Minibinder variants against a Bdellovibrio cell wall hydrolase

The target is a cell wall hydrolase from Bdellovibrio, possibly a single domain of it: MNRKVLFIILLLTSFAQAQESSVYTCRFENDPHGFSSVRMKKYFDEQANMELGKVDLIQNFMVVESTATKVYQIPLLDNQSFVQLWNSANLRVDAQLLYSQGSKEFRANYVKNSEKQKLICVELRN

The site consists mostly of strands, with a few adjoining loop residues. An 82-residue minibinder meets it through helices 1 and 3, starting from this sequence: SLSDQRVEVVVFIARVLKKYLKEGKLGLPFEEIVKEVYALVEQFAKDNGFKVPVSYEEVRSLTKAIIYYVKKDDEYKKRFLQ

This is the structural model for those sequences.
Amino acid sequence: MNRKVLFIILLLTSFAQAQESSVYTCRFENDPHGFSSVRMKKYFDEQANMELGKVDLIQNFMVVESTATKVYQIPLLDNQSFVQLWNSANLRVDAQLLYSQGSKEFRANYVKNSEKQKLICVELRN
Amino acid sequence: SLSDQRVEVVVFIARVLKKYLKEGKLGLPFEEIVKEVYALVEQFAKDNGFKVPVSYEEVRSLTKAIIYYVKKDDEYKKRFLQ
Repeated sequence: MNRKVLFIILLLTSFAQAQESSVYTCRFENDPHGFSSVRMKKYFDEQANMELGKVDLIQNFMVVESTATKVYQIPLLDNQSFVQLWNSANLRVDAQLLYSQGSKEFRANYVKNSEKQKLICVELRN
Repeated sequence: SLSDQRVEVVVFIARVLKKYLKEGKLGLPFEEIVKEVYALVEQFAKDNGFKVPVSYEEVRSLTKAIIYYVKKDDEYKKRFLQ
């Protein structure tokens, strides 16, 4: 296989992995000053053949905790919404979103060690 | 709220079906699994003081969707954690 063909194959694989990402930024409902925040990124991982996520807890502009998760997107029969479930052994983030959510804020549950905290989240868009 | 109750039911179903996978129960006929999951959802709602916020048909749909994810999660673990 010549170098040109191999290079094209590697590029196509990289583009497919990179193009399915979504990023959310969240504040805690009980932290009105915003000292802590959560950033969540999901993407489709071709090697794992599933949607994966990373949930970062941010304090003082620093990532103080980063958790790898799986991401489930489970349609509801109302044809308008789905449940998005970020799950790991130590952390769960769950929310109901509308397919038409767009730039509107949504509420989510941040569940760690059986302690639930409410998040207010928005998808980062141009 | 009703939105929160639906989300809690979805999360509950995911926990149930993850347990079913570990116990080898996902080999049961699909409609038997749905019947069992719905009964557990009824008890879960009762235990938490709310009315079941989803229909039987919706539980069937949720069960199908969540089994897909639970199986993919298990395949991921086998691939990376052998």

All structures and binding effects here come from computation, and none is an experimental result. Each variant is built on and compared with the incumbent, the best design so far. Target residues are labelled as such, and all others belong to the binder.

The first variant is E57->W + A65->W + D73->R. E57 rests on target L77, A65 grazes target I74, and D73 forms a salt bridge with target K70 and a hydrogen bond with target Y72. Predicted affinity is much lower. W57 hardly reaches target L77, W65 lies on target P75, and R73 loses both polar bonds. Its positive charge now sits beside target K70, so repulsion plausibly contributes.

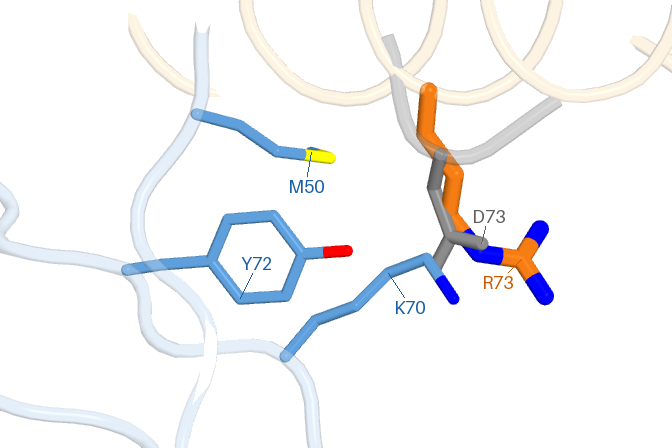
D73->R near target M50, K70 and Y72, with the old side chain gray, the new one orange and target residues blue. These views use one predicted model apiece and draw its polar contacts as dashes; a bond that most other predictions lack is treated as absent in the text.

S3->N + E58->W replaces a serine hydrogen-bonded to target Q96 and a glutamate that lies against target L77 and bonds to its backbone. The pair is predicted to impair binding severely. No reliable pose emerges, so any cost of disturbing those bonds remains a guess.

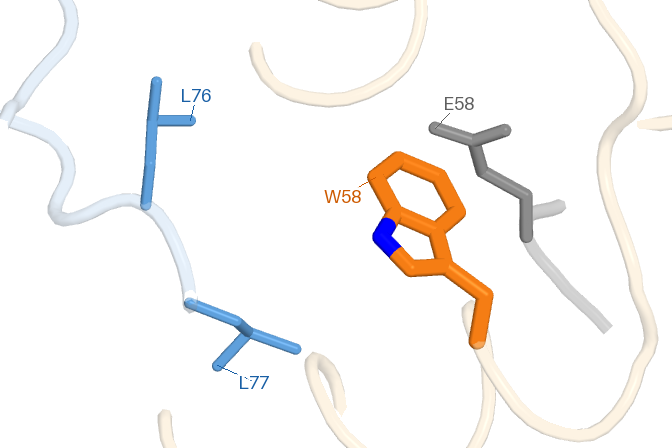
E58->W beside target L76 and L77.

In T63->S + Y69->N, the threonine has no stable target contact, while the tyrosine lies along target Y72, Q73 and I74 and hydrogen-bonds to that glutamine's backbone. The edits are predicted to destabilize the complex greatly, and the binder's placement becomes uncertain. Asparagine is probably too small to cover the strand as the ring does.

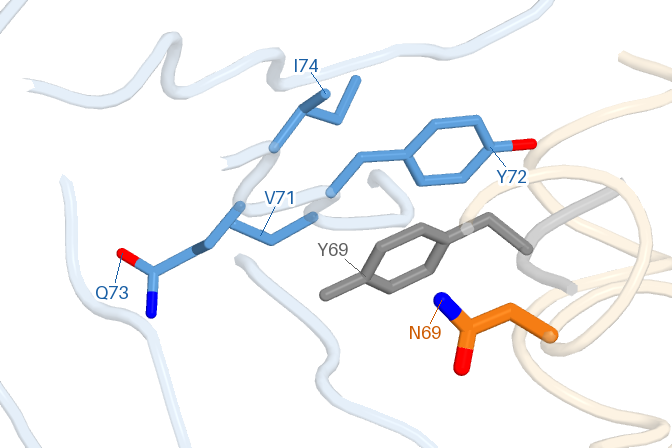
Y69->N overlaid on the incumbent's pose, with target Y72, Q73 and I74.

R6->Q + L62->M + A65->M alters light contacts: R6 with target Q96, L62 with target I74, P75 and L76, and A65 with target I74. Predicted affinity is far lower, with no dependable pose. The methionines may lack room, but the contacts do not establish a cause.

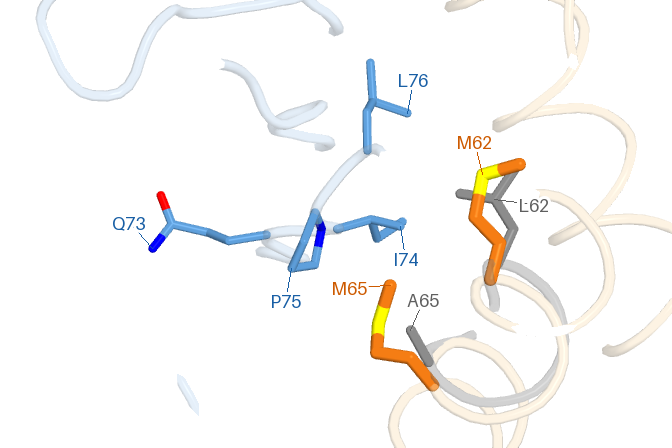
A65->M and L62->M overlaid on the incumbent's pose, near target I74, P75 and L76.

E8->Q + S55->P changes a glutamate salt-bridged to target K116 and a loop serine with no lasting target contact. This is predicted to improve binding, and the variant becomes the incumbent. Neither new residue touches the target steadily. Elsewhere, R6 gains contact with target L76 and a salt bridge to target D78, and A65 settles on target I74, while V7 loses its packing on target V83 and E58 loosens from target L77. Proline may stiffen the loop, and glutamine may ease repulsion near target D94, but their effects cannot be separated.

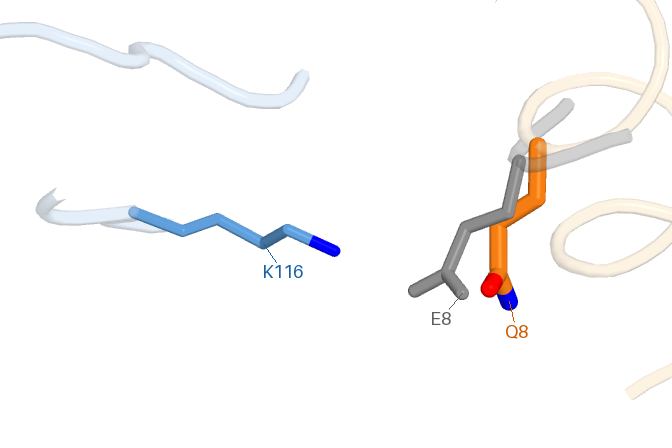
E8->Q beside target K116.

Next comes K64->D + K72->D + F80->I. K64 has no regular partner, K72 lies on target M50 and hydrogen-bonds to the backbone of target N49, and F80 covers target Q47 and A48. Predicted affinity is much lower, and the pose is unresolved. Aspartate cannot donate lysine's hydrogen bond, which may be part of the reason.

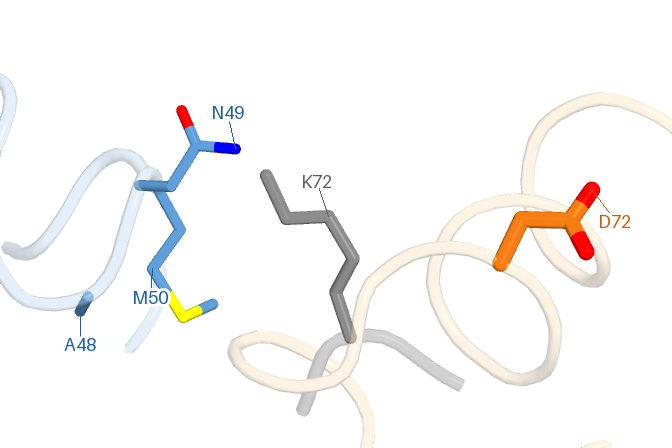
K72->D overlaid on the incumbent's pose, with target A48, N49 and M50.

In V11->W + Y76->Q + R79->H, V11 sits against target R92 and D94, Y76 spans target A48, M50, L52 and K70, and R79 brushes target Q47. The variant is predicted to impair binding greatly. W11 adds contacts with target L85 and N87 and a hydrogen bond to target D94, but Q76 only bonds to the backbone of target A48, and H79 disengages. Losing the tyrosine's broad packing may outweigh anything tryptophan adds.

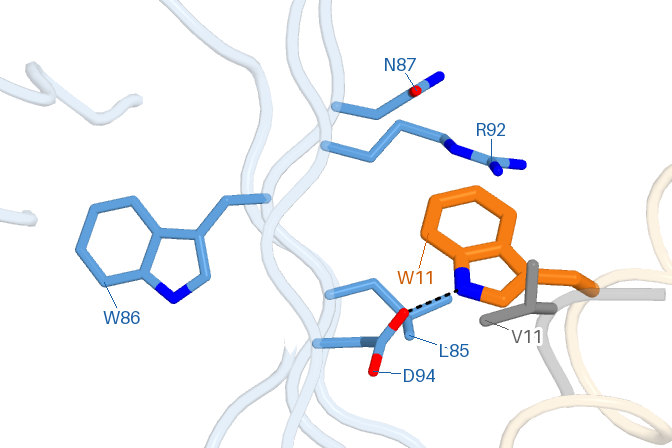
V11->W among target L85, N87, R92 and D94.

V7->M + Y69->F edits a valine lying on target D94 and Q96 and the tyrosine bonded to the backbone of target Q73. It is predicted to destabilize the complex strongly. M7 also reaches target V83 and A95, while F69 keeps the ring contacts without the hydrogen bond. The missing hydroxyl may matter, or methionine may nudge helix 1, where R6 and V11 lose contacts.

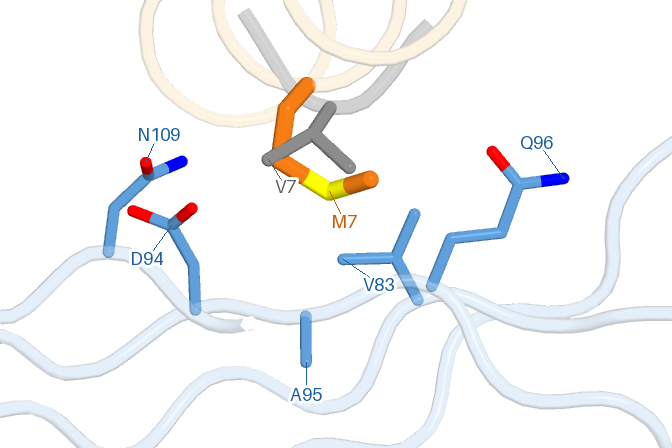
V7->M with target V83, D94, A95 and Q96.

For V10->I + K18->N + K72->I, the original V10 nestles against target I74 and V83, K18 skims target Y72 and N87, and K72 holds target N49 and M50. Predicted affinity is far lower, and the binder cannot be placed reliably. I10 may crowd its hydrophobic patch, and the I72 side chain cannot hydrogen-bond.

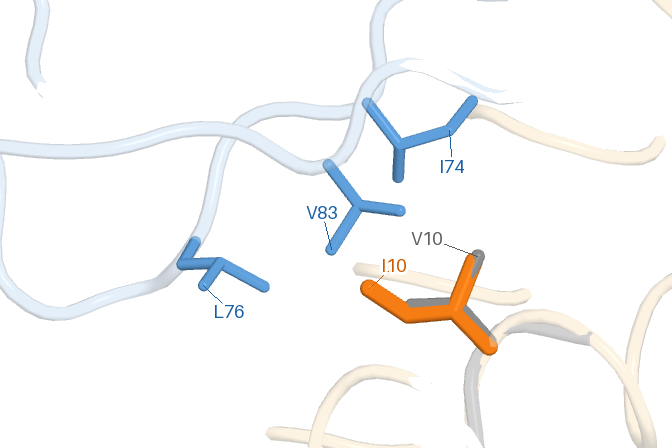
V10->I overlaid on the incumbent's pose, with target I74, L76 and V83.

R6->Y + K18->H + K72->S changes the same lysines, along with the arginine that touches target L76 and pairs with target D78. The combination is predicted to impair binding severely. Without a trustworthy pose, one can only infer that the reach or charge of these basic side chains is useful.

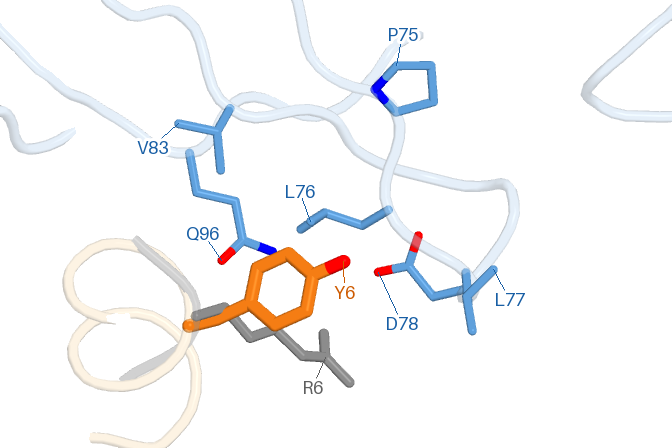
R6->Y overlaid on the incumbent's pose, near target L76, D78 and Q96.

K72->L + F80->W swaps the lysine at target N49 and M50 and the phenylalanine over target Q47 and A48. Predicted affinity is much lower. L72 makes only glancing contacts and lacks the backbone bond, while W80 keeps just target Q47. As with the other K72 edits, a long hydrogen-bond donor seems hard to replace.

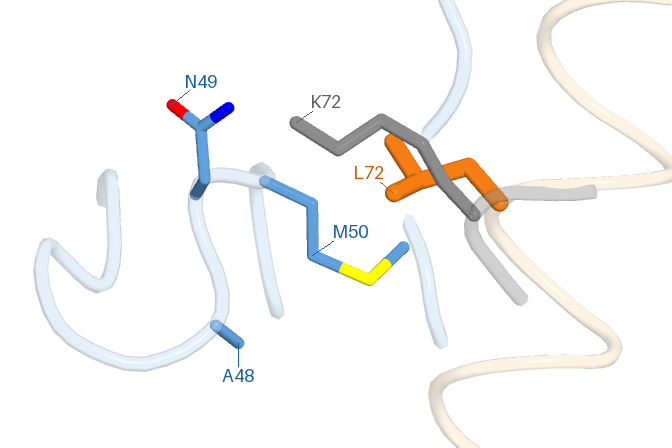
K72->L beside target A48, N49 and M50.

E58->F + L62->F + R79->S involves residues in light contact: E58 with target L77, L62 with target I74 to L76, and R79 with target Q47. The edits are predicted to destabilize the complex greatly. The binder docks differently, with F62 on target Y72 and F58 just reaching target N49. The original arrangement may have no space for the rings.

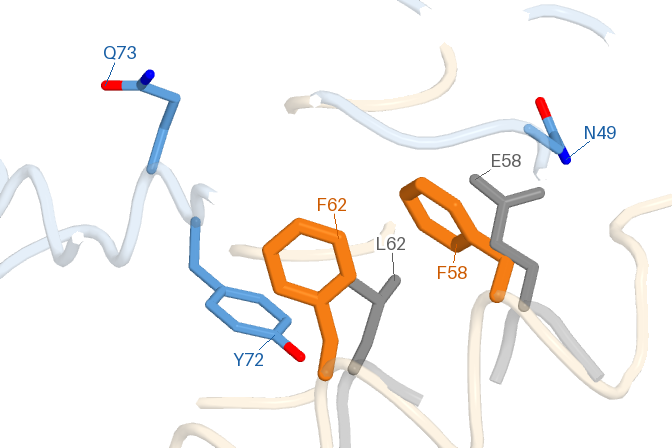
L62->F and E58->F near target N49, Y72 and Q73, with the old binder overlaid on the new pose.

In V11->I + A65->H, the valine contacts target R92 and D94, and the alanine target I74. Predicted affinity is far lower. In an altered pose, I11 meets target V83, L85 and D94, while H65 lies along target P75 to L77 and bonds to the backbone of target L76. Together with the tryptophan and methionine variants, this suggests that position 65 suits a small residue.

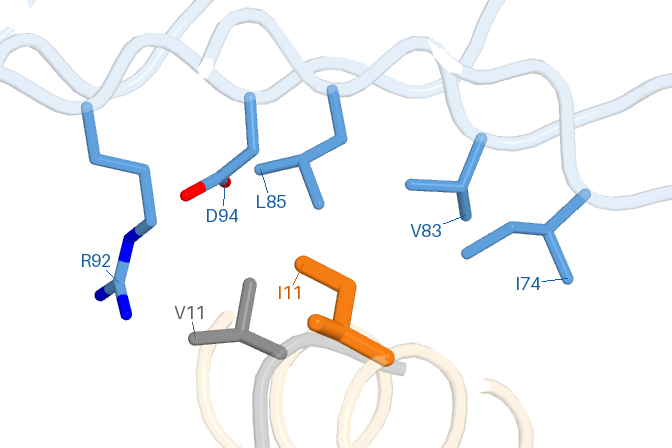
V11->I among target V83, L85, R92 and D94.

E58->F + D73->S replaces two acids, one grazing target L77 and the other bonded to target K70 and Y72. This is predicted to impair binding heavily and leaves the pose uncertain. Serine offers target K70 no countercharge, a possible cause, although F58 may contribute too.

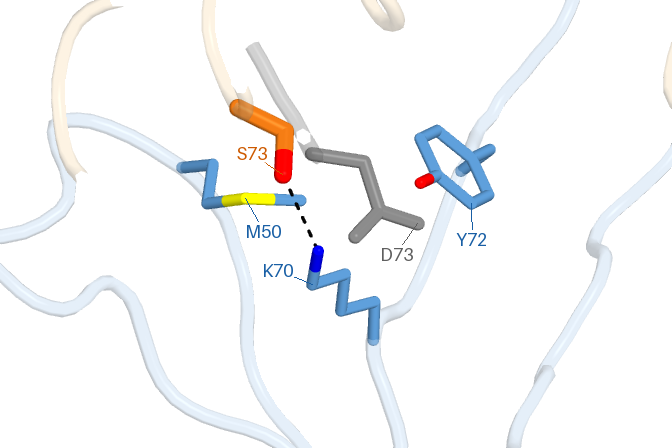
D73->S near target M50, K70 and Y72.

With V70->A + Y76->E + F80->V, the edited residues are a valine brushing target Y72, the tyrosine across target A48, M50, L52 and K70, and the phenylalanine on target Q47 and A48. Predicted affinity is much lower. A70 and V80 make no steady contact, and E76 retains only target A48 and M50. This end of helix 3 probably depends on broad aromatic surfaces.

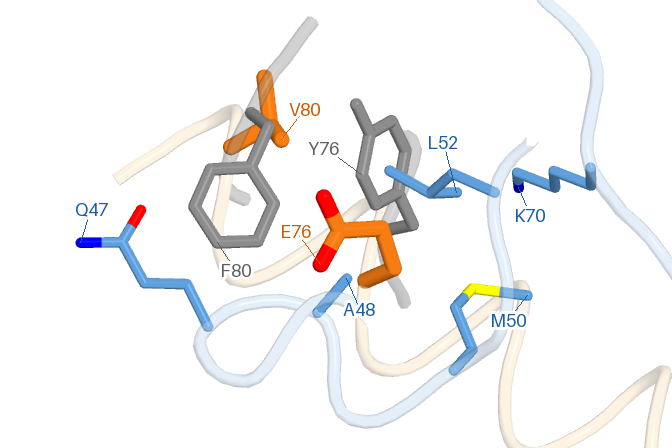
Y76->E and F80->V with target Q47, A48, M50, L52 and K70.

R6->S + D73->R edits the salt-bridge partners of target D78 and K70, respectively. The pair is predicted to destabilize the complex sharply, and no clear pose results. Arginine is again likely to repel target K70, and serine lacks the reach of R6.

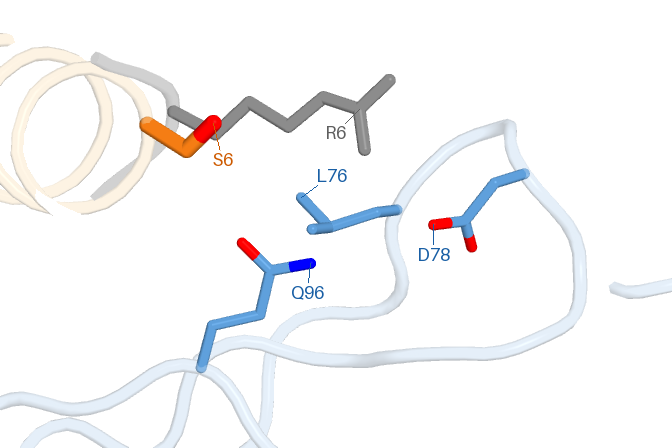
R6->S overlaid on the incumbent's pose, with target L76, D78 and Q96.

A45->K + K64->R + D73->E changes two residues without steady target contacts, in helices 2 and 3, and the aspartate bonded to target K70 and Y72. Predicted affinity is higher, so all three edits pass into the incumbent. K45 and R64 remain unengaged. E73 keeps the hydrogen bond to target Y72 and lies against target K70, though without the salt bridge. D4 gains a hydrogen bond to target N109 but nears the like charge of target D94, V7 regains target V83, and R6 loses its bridge to target D78. The longer acid may fit better, but no single edit can be credited.

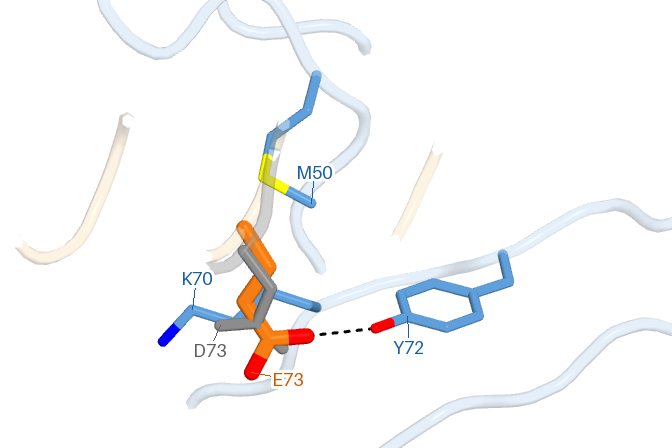
D73->E near target M50, K70 and Y72.

In K18->T + I66->Y + Y69->M, K18 rests on target Y72, I66 on target I74, and Y69 along target Y72 to I74. The variant is predicted to impair binding greatly and has no reliable pose. Methionine, like the other Y69 replacements, lacks the hydroxyl that bonds to the target backbone, and Y66 may be too bulky.

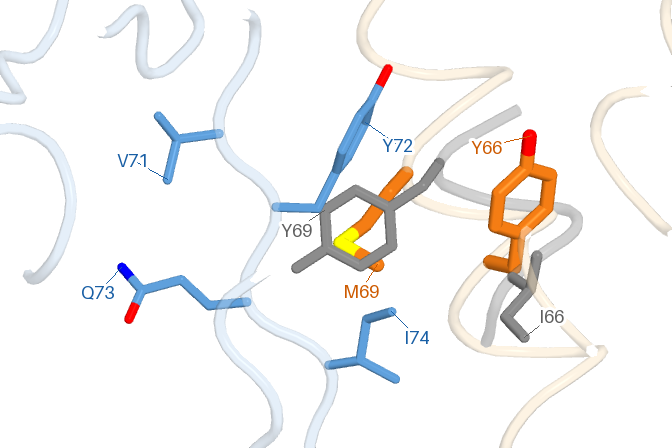
Y69->M and I66->Y with target Y72, Q73 and I74.

The best design overall carries E8->Q + A45->K + S55->P + K64->R + D73->E, and has a confidently modelled interface and much higher predicted affinity than the start: SLSDQRVQVVVFIARVLKKYLKEGKLGLPFEEIVKEVYALVEQFKKDNGFKVPVPYEEVRSLTRAIIYYVKKEDEYKKRFLQ

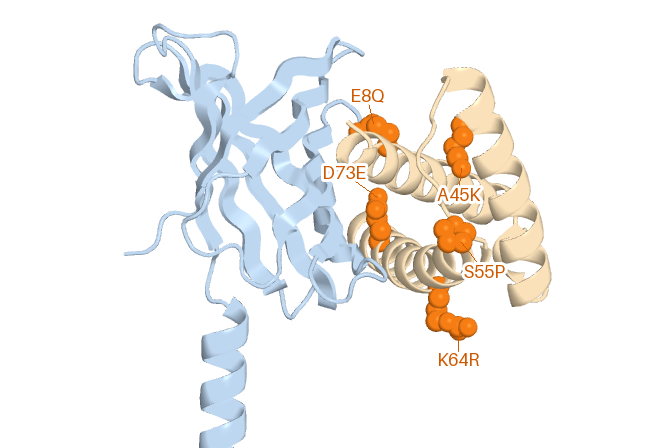
The final complex, with the target pale blue, the binder pale orange and side chains that differ from the start as orange spheres.

Because every variant combines edits, preferences at single positions are inferences. On helix 1, the predictions favor compact valines at 7, 10 and 11 against target I74, V83, R92, D94 and Q96. Around them sit S3 and D4 as polar partners, a long R6 on target L76, and a neutral Q8, which hydrogen-bonds to target D94 in the final model.

On helix 3, the predictions favor I66 on target I74, tyrosine at 69 for both ring and hydroxyl, lysine at 72 for the backbone of target N49, an acid at 73 beside target K70 and Y72, and aromatic Y76 and F80 near target Q47 to M50. They disfavor a positive charge at 73, added bulk at 58, 62 and 65, and giving up the backbone hydrogen bonds made by Y69 and K72.